# Substitutions at the interface of a minibinder and a cupin domain

The target is a cupin domain-containing protein from Actinomycetes, and the sequence used may represent just one domain of it.

Target sequence: MRIAPGEKVAEHDHPYSEEFIFLASGELRVDLDGEPVSLSAEQSLLVPRNVRHRLTNVGETEALAVFQLSPLAPRPELGHEDTEEGP

Starting minibinder, 93 residues: GEEEEKEYYVFSFLVKGKELKKALLEIAKEIEEDEDADKFVIKFKDLDKKKPNFISEPLTKEEIKEEIEEYLEEAEEADDDAYYRLYILIIKN

Computed backbone of the complex, before any changes:
């Protein structure tokens, strides 16, 4: 994901997943439940489930970040309304 | 003179505490055999505990081998039936 200077990734959380964030280049401020943390190039951060976070590019260059959600998605049987299998 | 091209690989998987030591040893072997890899981050976390986030920096092969040995000592104290998630970042040039 590329984040332009001054851009923000809107505040969100992941009630299902943990999020691993690695900053390949640039400079980010990460607000974790409102508490700011600085993330510089080649640093990584693990965000637990249910922790709200917002990313802000506070540098003068584009930030390149790599993200991994674990687990990635709800299990297929999450849908008790199996309309996809009905037809 | 080209700018260095880096590739970033992130892996995660779930393991029980009784398998944590074996998983760490397998990861150490794969790191040693990966001639293209430059730097690494390895973290594991007990899924039943919410710990504060920590900022980590990538480590060289020599440094990550030392960190894995510390993790192996921690793994001996792991609850066999607890679930842990391992995170591995590999940086290749």
């Amino acid at each position: 994901m590329r984040i332009a200077p001054g851009e923000k990734v809107a505040e969100h959380d992941h009630p299902y997943s943990e999020e691993f964030i690695f900053l390949a280049s640039g400079e980010l401020r990460v607000d974790l439940d409102g508490e700011p943390v600085s993330l510089s190039a080649e640093q990584s951060l693990l965000v637990p489930r249910n922790v709200r976070h917002r990313l802000t590019n506070v540098g003068e260059t584009e930030a390149l970040a790599v993200f991994q959600l674990s687990p990635l998605a709800p299990r297929p049987e999450l849908g008790h309304e199996d309309t996809e299998e009905g037809p | 003179g080209e700018e260095e091209e880096k590739e970033y690989y992130v892996f995660s998987f779930l393991v029980k505490g009784k398998e944590l030591k074996k998983a760490l040893l397998e990861i150490a072997k794969e790191i040693e055999e990966d001639e293209d890899a430059d730097k690494f981050v390895i973290k594991f976390k007990d899924l039943d505990k919410k710990k504060p986030n920590f900022i980590s920096e990538p480590l060289t092969k020599e440094e990550i081998k030392e960190e894995i040995e510390e993790y192996l000592e921690e793994a001996e104290e792991a609850d066999d039936d607890a679930y842990y998630r391992l995170y591995i970042l590999i940086i290749k040039n």

The site consists mostly of β-strands. The target's hydrophobic Phe20, Phe22, Leu45 and Leu46 lie among its polar Glu18, Glu42, Gln43, Gln68 and Ser70. The binder meets this surface with four strands, the third of which forms a backbone hydrogen bond with target Ser44.

All structures and effects described here come from computation, not from experiment. Each step modifies the working design, meaning the best so far, and is compared with it.

## Step 1: Lys43 to Met and Pro58 to Ala

Binder Lys43, on strand 2, has no stable target contact, while loop residue Pro58 rests against target Phe22 and Glu42. With both replaced, predicted affinity increases, and the pair is kept. Met43 reaches target Phe20, Ser44, Leu45 and Leu46, and Ala58 bonds backbone to backbone with target Glu42. Either added hydrophobic contact or the backbone NH that proline lacks could be responsible.

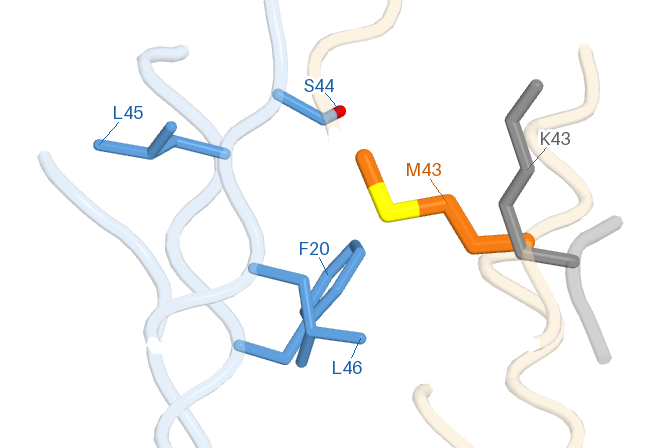
Lys43 to Met, with the old side chain gray, the new one orange, and target Phe20, Ser44, Leu45 and Leu46 blue. Only one of the repeated predictions is pictured each time, with dashes for its possible hydrogen bonds; the text follows the consensus of the predictions, so the two can differ.

## Step 2: Tyr87 to Phe

On binder strand 4, Tyr87 hydrogen-bonds to target Glu18 and touches Phe20, Leu46 and Ser70. The phenylalanine variant ranks better and becomes the working design. Its ring lies against all four residues and target Gln68, suggesting that snug packing is worth more here than the hydroxyl's bond.

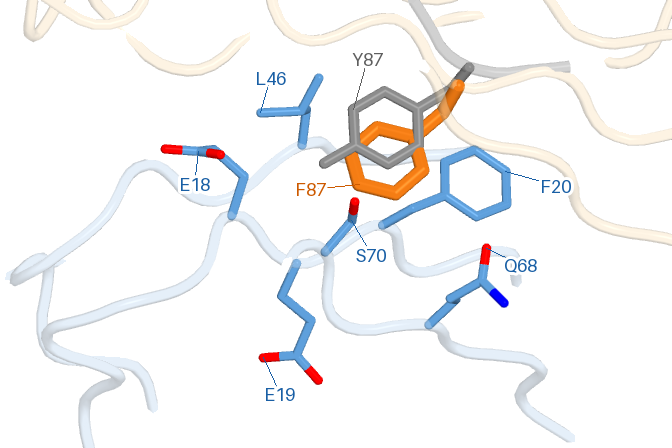
Tyr87 to Phe among target Glu18, Phe20, Leu46, Gln68 and Ser70.

## Step 3: Phe87 to Leu and Ile91 to Val

Two strand 4 side chains shrink: the broadly engaged Phe87, and Ile91, which contacts target Phe22. Predicted affinity decreases, so neither change is kept. Leu87 retains only target Phe20, and Val91 scarcely reaches Phe22. Both probably leave hydrophobic surface less well covered.

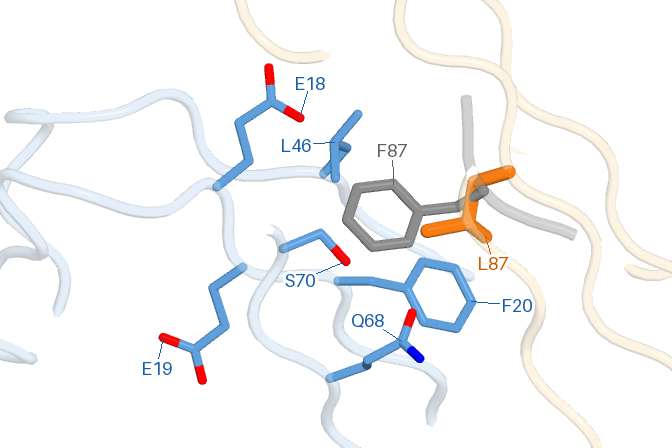
Phe87 to Leu among target Glu18, Phe20, Leu46, Gln68 and Ser70.

## Step 4: Gly1 to Ser

The binder's first residue makes no lasting contact with the target. Serine is predicted to be tolerated, ranking about the same, and is not adopted. It too stays free of the target, which likely explains the indifference.

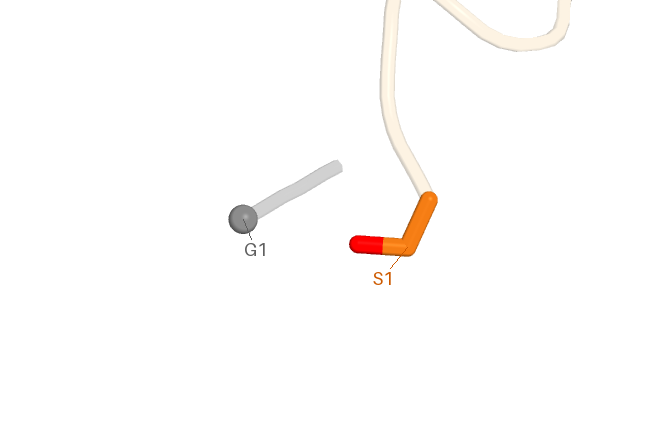
Gly1 to Ser, with the old binder superimposed on the new pose and no target residue nearby.

## Step 5: Phe54 to Arg and Ile55 to Met

On binder strand 3, Phe54 grazes target Ser44, Leu45 and Leu46, while Ile55 sits against target Val37, Leu39 and Gln43. This variant ranks worse and is dropped. Arg54 only brushes Ser44, and Met55 keeps just Val37. Losing isoleucine's branched, strand-favoring shape may matter, though the arginine could also contribute.

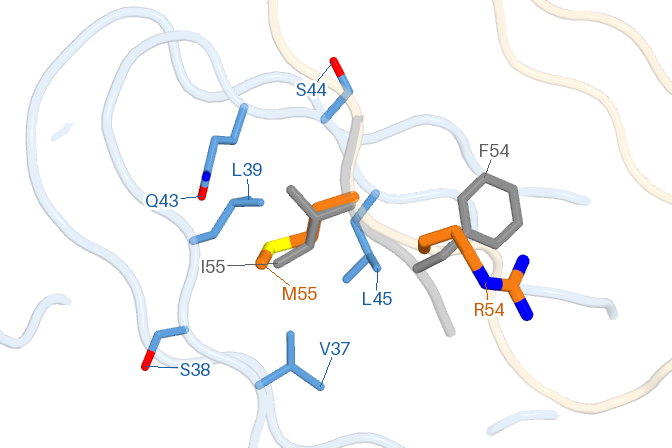
Ile55 to Met and Phe54 to Arg beside target Val37, Leu39, Gln43, Ser44 and Leu45.

## Step 6: Phe87 to Met and Leu89 to Ala

Binder Phe87 and Leu89 both cover target Phe20, and Leu89 also meets Phe22. Replacing them is predicted to be severely damaging, and the working design stands. No reliable pose emerges, so new contacts cannot be assigned. Plausibly, too little hydrophobic bulk remains to seat the binder.

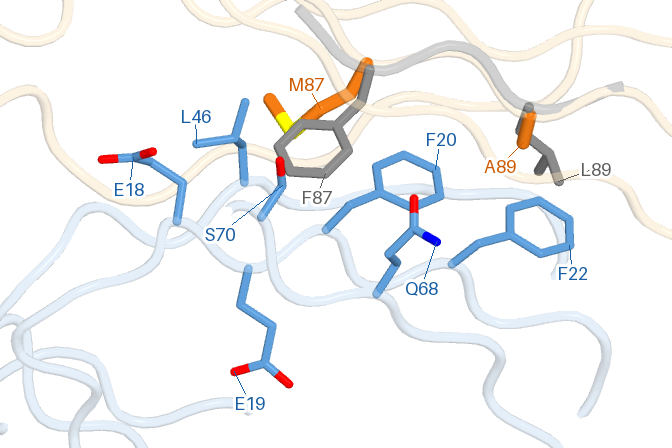
Phe87 to Met and Leu89 to Ala, superimposed on the earlier pose, near target Phe20, Phe22 and Leu46.

## Step 7: Asn53 to Pro, Ser56 to Ile and Glu57 to Arg

Binder loop residue Asn53 touches target Leu32. On strand 3, Ser56 pairs with the backbone of target Ser44, and Glu57 hydrogen-bonds to target Gln43. Predicted affinity increases, and all three substitutions carry forward.

Pro53 nestles against target Leu32, Pro48 and Val51, Ile56 preserves the backbone bond, and Arg57 makes little contact. Binder Phe54 now lies against target Leu46 and bonds to its backbone. Proline may steady the entry to strand 3, and isoleucine the strand itself, but their effects are not separated.

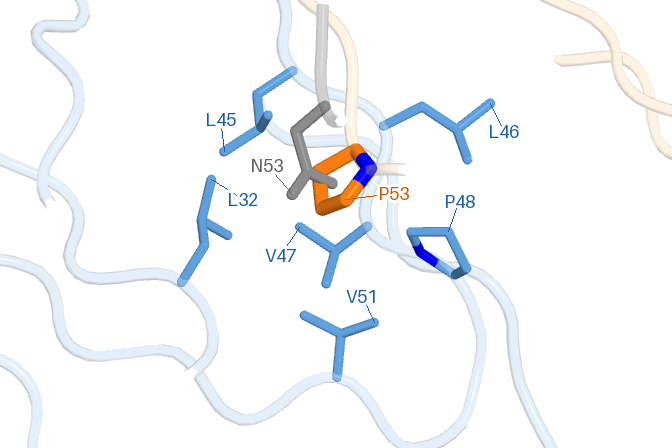
Asn53 to Pro near target Leu32, Leu46, Pro48 and Val51.

## Step 8: Glu4 to Asp and Phe54 to Glu

Binder Glu4, in the opening loop, has no regular partner, whereas Phe54 engages target Leu46. The pair ranks worse and is set aside. Asp4 gains a salt bridge with target Arg2, but Glu54 loses the packing and backbone bond, and binder Pro53 leaves target Pro48 and Val51. These losses apparently outweigh the bridge.

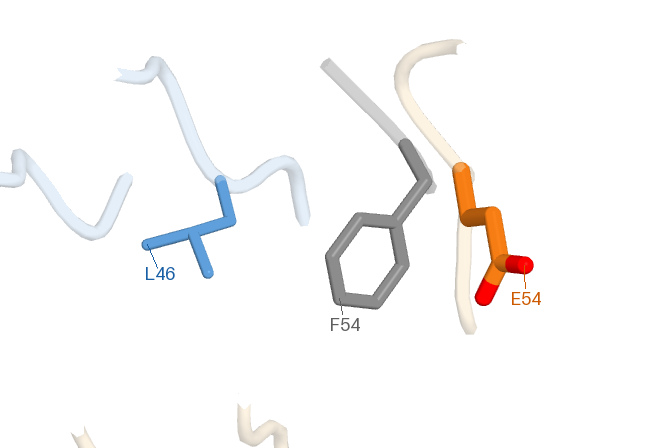
Phe54 to Glu beside target Leu46.

## Step 9: Ser12 to Gly, Lys51 to Glu and Pro53 to Glu

Ser12, on binder strand 1, hydrogen-bonds to target Gln68 and Ser70. In the binder's loop, Lys51 skims target Pro48, and Pro53 contacts target Leu32, Pro48 and Val51. Together the substitutions decrease predicted affinity and are discarded. Gly12 loses the serine's bonds, Glu51 remains marginal, and Glu53 takes over the backbone bond to target Leu46 from binder Phe54. The missing hydroxyl and proline packing are both plausible causes.

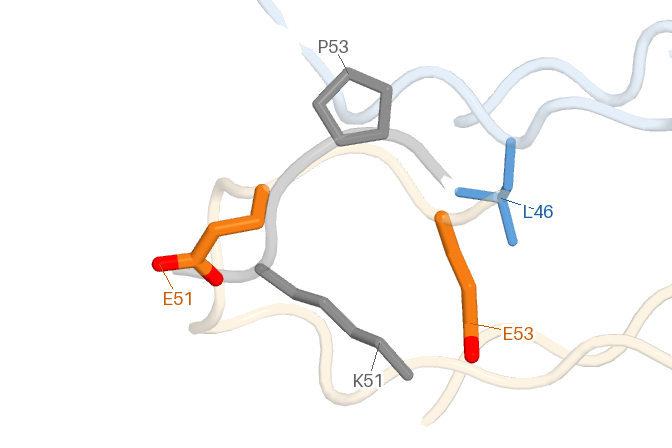
Pro53 to Glu and Lys51 to Glu with target Leu46, the old binder superimposed on the new pose.

## Step 10: Phe54 to Glu

Binder Phe54, the partner of target Leu46, now changes alone. Glutamate is predicted to be damaging, so phenylalanine stays. The backbone bond disappears again, and binder Pro53 and Ile55 also lose contacts. The aromatic residue thus seems to hold this stretch against the target better than a charged one.

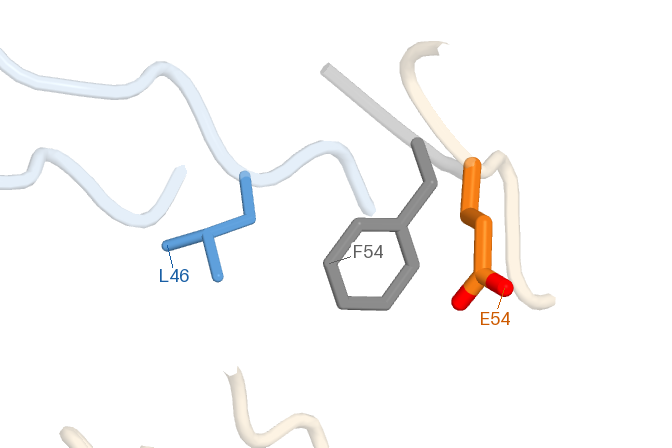
Phe54 to Glu next to target Leu46.

## Step 11: Pro53 to Met

This step replaces only binder Pro53, which sits against target Leu32, Pro48 and Val51. The result ranks worse, and proline is retained. Met53 contacts target Leu46 and, like Glu53 earlier, bonds to its backbone in place of binder Phe54. The same switch with such different side chains suggests that proline's constrained geometry is what counts.

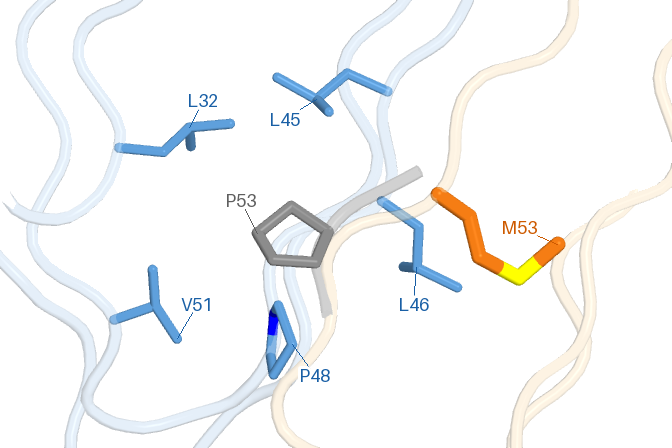
Pro53 to Met near target Leu32, Leu46, Pro48 and Val51.

## Step 12: Lys45 to Arg and Phe54 to Glu

Lys45, on binder strand 2, lies along target Pro48 and Leu46, the latter shared with binder Phe54. Predicted affinity decreases, leaving the working design unchanged. Arg45 forms a salt bridge with target Glu18, but Glu54 again gives up its hold on Leu46, which is probably enough to explain the result.

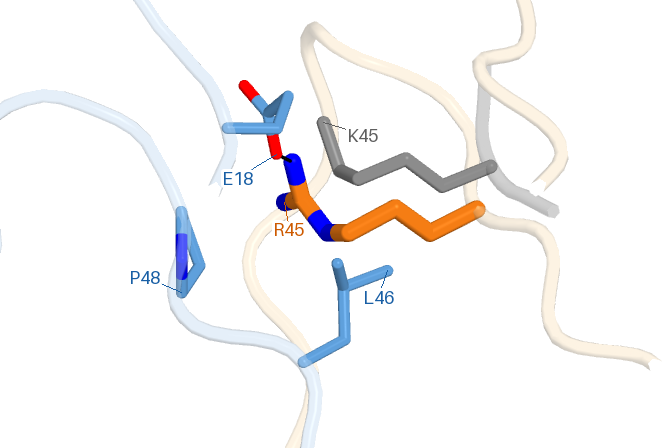
Lys45 to Arg with target Glu18, Leu46 and Pro48.

## Step 13: Gly1 to Ser and Lys51 to Glu

Both binder positions are peripheral: Gly1 has no stable contact, and Lys51 only skims target Pro48. The combination is predicted to be advantageous and enters the working design. The contacts are essentially unchanged and do not explain the gain.

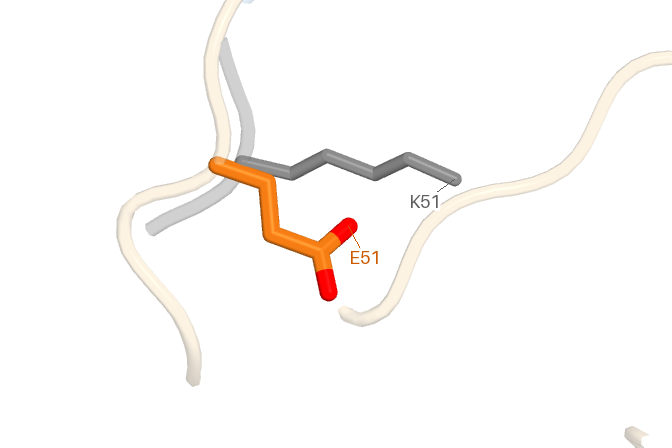
Lys51 to Glu, with no target residue close enough to show.

## Step 14: Leu47 to Phe and Ile55 to Tyr

Binder loop residue Leu47 touches target Glu18, and Ile55 now fits against target Leu39, Gln43 and Leu45. With aromatic rings at both positions, the design ranks far worse and is dropped. Phe47 keeps Glu18 and adds a backbone hydrogen bond to target Arg49, while Tyr55 contacts target Val37 and Leu45 but loses Leu39 and Gln43. One or both rings may be too bulky.

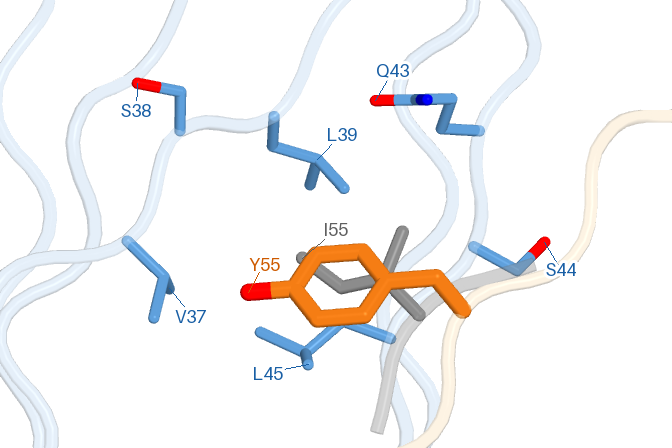
Ile55 to Tyr among target Val37, Leu39, Gln43 and Leu45.

## Step 15: Tyr8 to His and Lys45 to Arg

Tyr8, on binder strand 1, spans target Phe22, Ala24 and Val66, and binder Lys45 touches target Pro48. The pair is predicted to be damaging and is not kept. His8 loses Ala24. Arg45 forms a salt bridge with target Glu18 as binder Arg85 loses its own, so the variant may merely swap bridges while giving up hydrophobic contact at position 8.

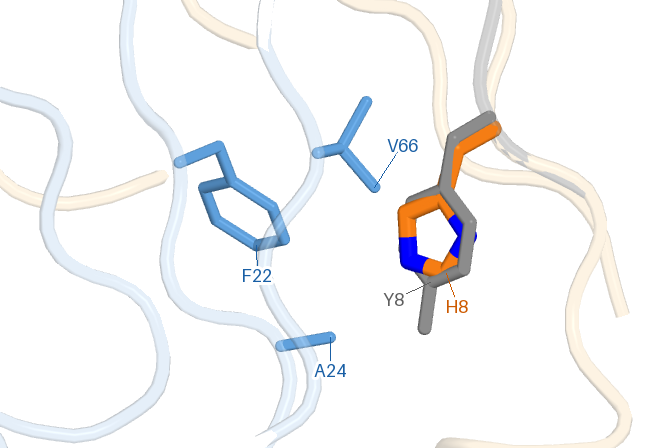
Tyr8 to His beside target Phe22, Ala24 and Val66.

## Step 16: Lys6 to Leu and Ile56 to Val

Binder loop residue Lys6 hardly reaches target Glu42, and Ile56 pairs with the backbone of target Ser44. Predicted affinity increases, and both substitutions are adopted. Val56 maintains the pairing, and Leu6 settles on target Ala24, while binder Tyr8 withdraws from Ala24 and Phe22. The benefit could reflect the new hydrophobic contact or valine's fit in the strand.

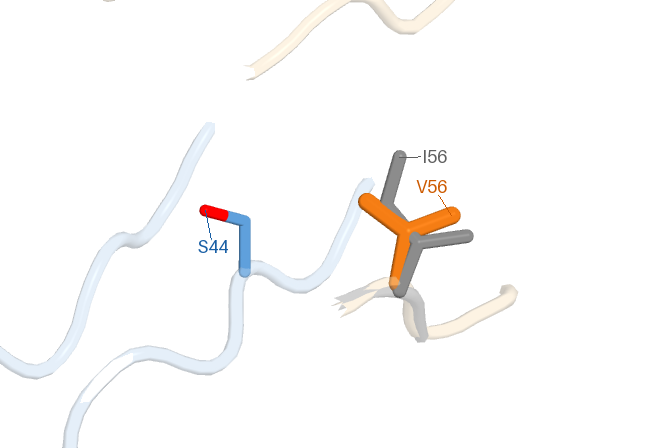
Ile56 to Val opposite target Ser44.

## Step 17: Phe87 to Asn and Leu89 to Asn

Polar amides replace the two binder side chains that together cover target Phe20, Phe22 and Leu46. Predicted affinity decreases sharply, and the variant is discarded. Asn87 keeps only Phe20, and Asn89 merely grazes target Phe22 and Ser44. Small polar groups likely cover these rings poorly and are costly to remove from water.

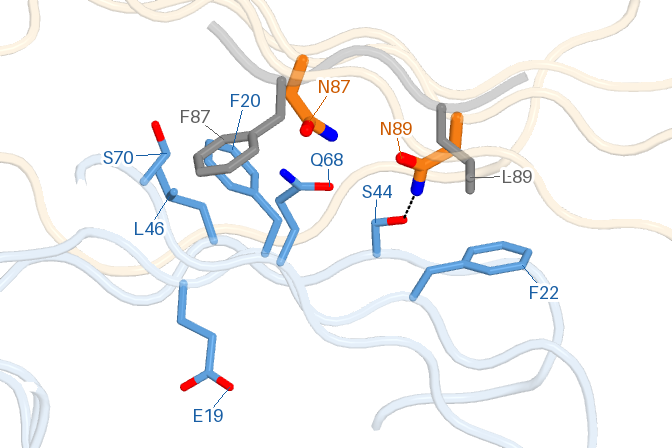
Phe87 to Asn and Leu89 to Asn near target Phe20, Phe22, Ser44 and Leu46.

## Step 18: Leu89 to Val

Binder Leu89, which spans target Phe20 and Phe22, becomes one carbon smaller. The design ranks far worse, so leucine remains. Val89 reaches only Phe22, the binder shifts, and its Val10 and Val41 also lose target Phe20. Hydrophobicity alone appears insufficient without the length to reach both rings.

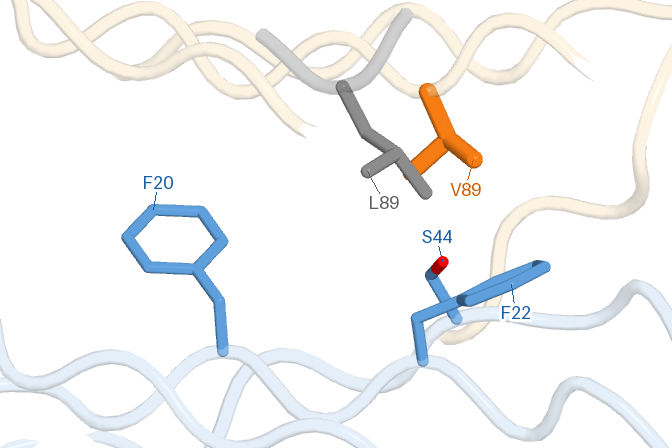
Leu89 to Val with target Phe20, Phe22 and Ser44.

## The resulting design

The best design is that of step 16, which ranks far better than the start and has a confidently predicted interface. It carries Gly1 to Ser, Lys6 to Leu, Lys43 to Met, Lys51 to Glu, Asn53 to Pro, Ser56 to Val, Glu57 to Arg, Pro58 to Ala and Tyr87 to Phe.

Final sequence: SEEEELEYYVFSFLVKGKELKKALLEIAKEIEEDEDADKFVIMFKDLDKKEPPFIVRALTKEEIKEEIEEYLEEAEEADDDAYYRLFILIIKN

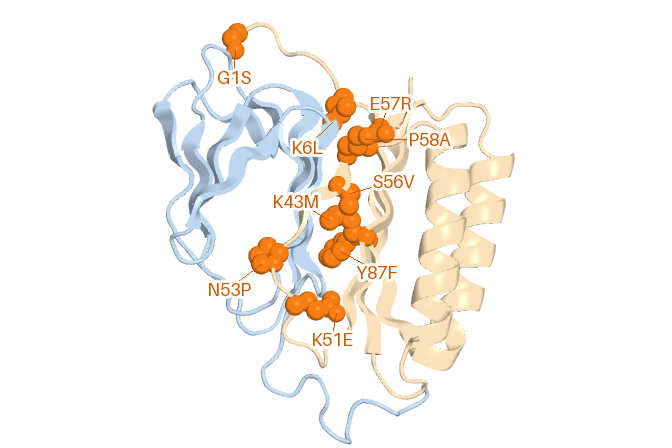
The final complex, with the target pale blue, the binder pale orange and side chains that differ from the start as orange spheres.

## What the target wants from a binder

The predictions favor closely fitted hydrophobic cover over target Phe20, Phe22 and Leu46. Single substitutions support phenylalanine over tyrosine at binder position 87, and leucine over valine at 89. Binder Val10, Val41, Met43 and Ile91 complete this surface, although none is tested alone.

They also favor backbone pairing of binder residues 54, 56 and 58 with target Leu46, Ser44 and Glu42. Binder Pro53 and Phe54 each have individual support, while the evidence for branched Ile55 and Val56, and for Ala58, comes from combined substitutions. The same caution applies at the rim to the binder's hydrophobic Leu6 and hydrogen-bonding Ser12.

The predictions disfavor smaller or polar residues at binder positions 87 and 89, glutamate at 54, loss of proline at 53, and aromatic rings at 47 and 55 together. New salt bridges from binder Asp4 or Arg45 do not rescue variants that lose packing, so predicted affinity is best served by preserving the hydrophobic fit and the strand pairing.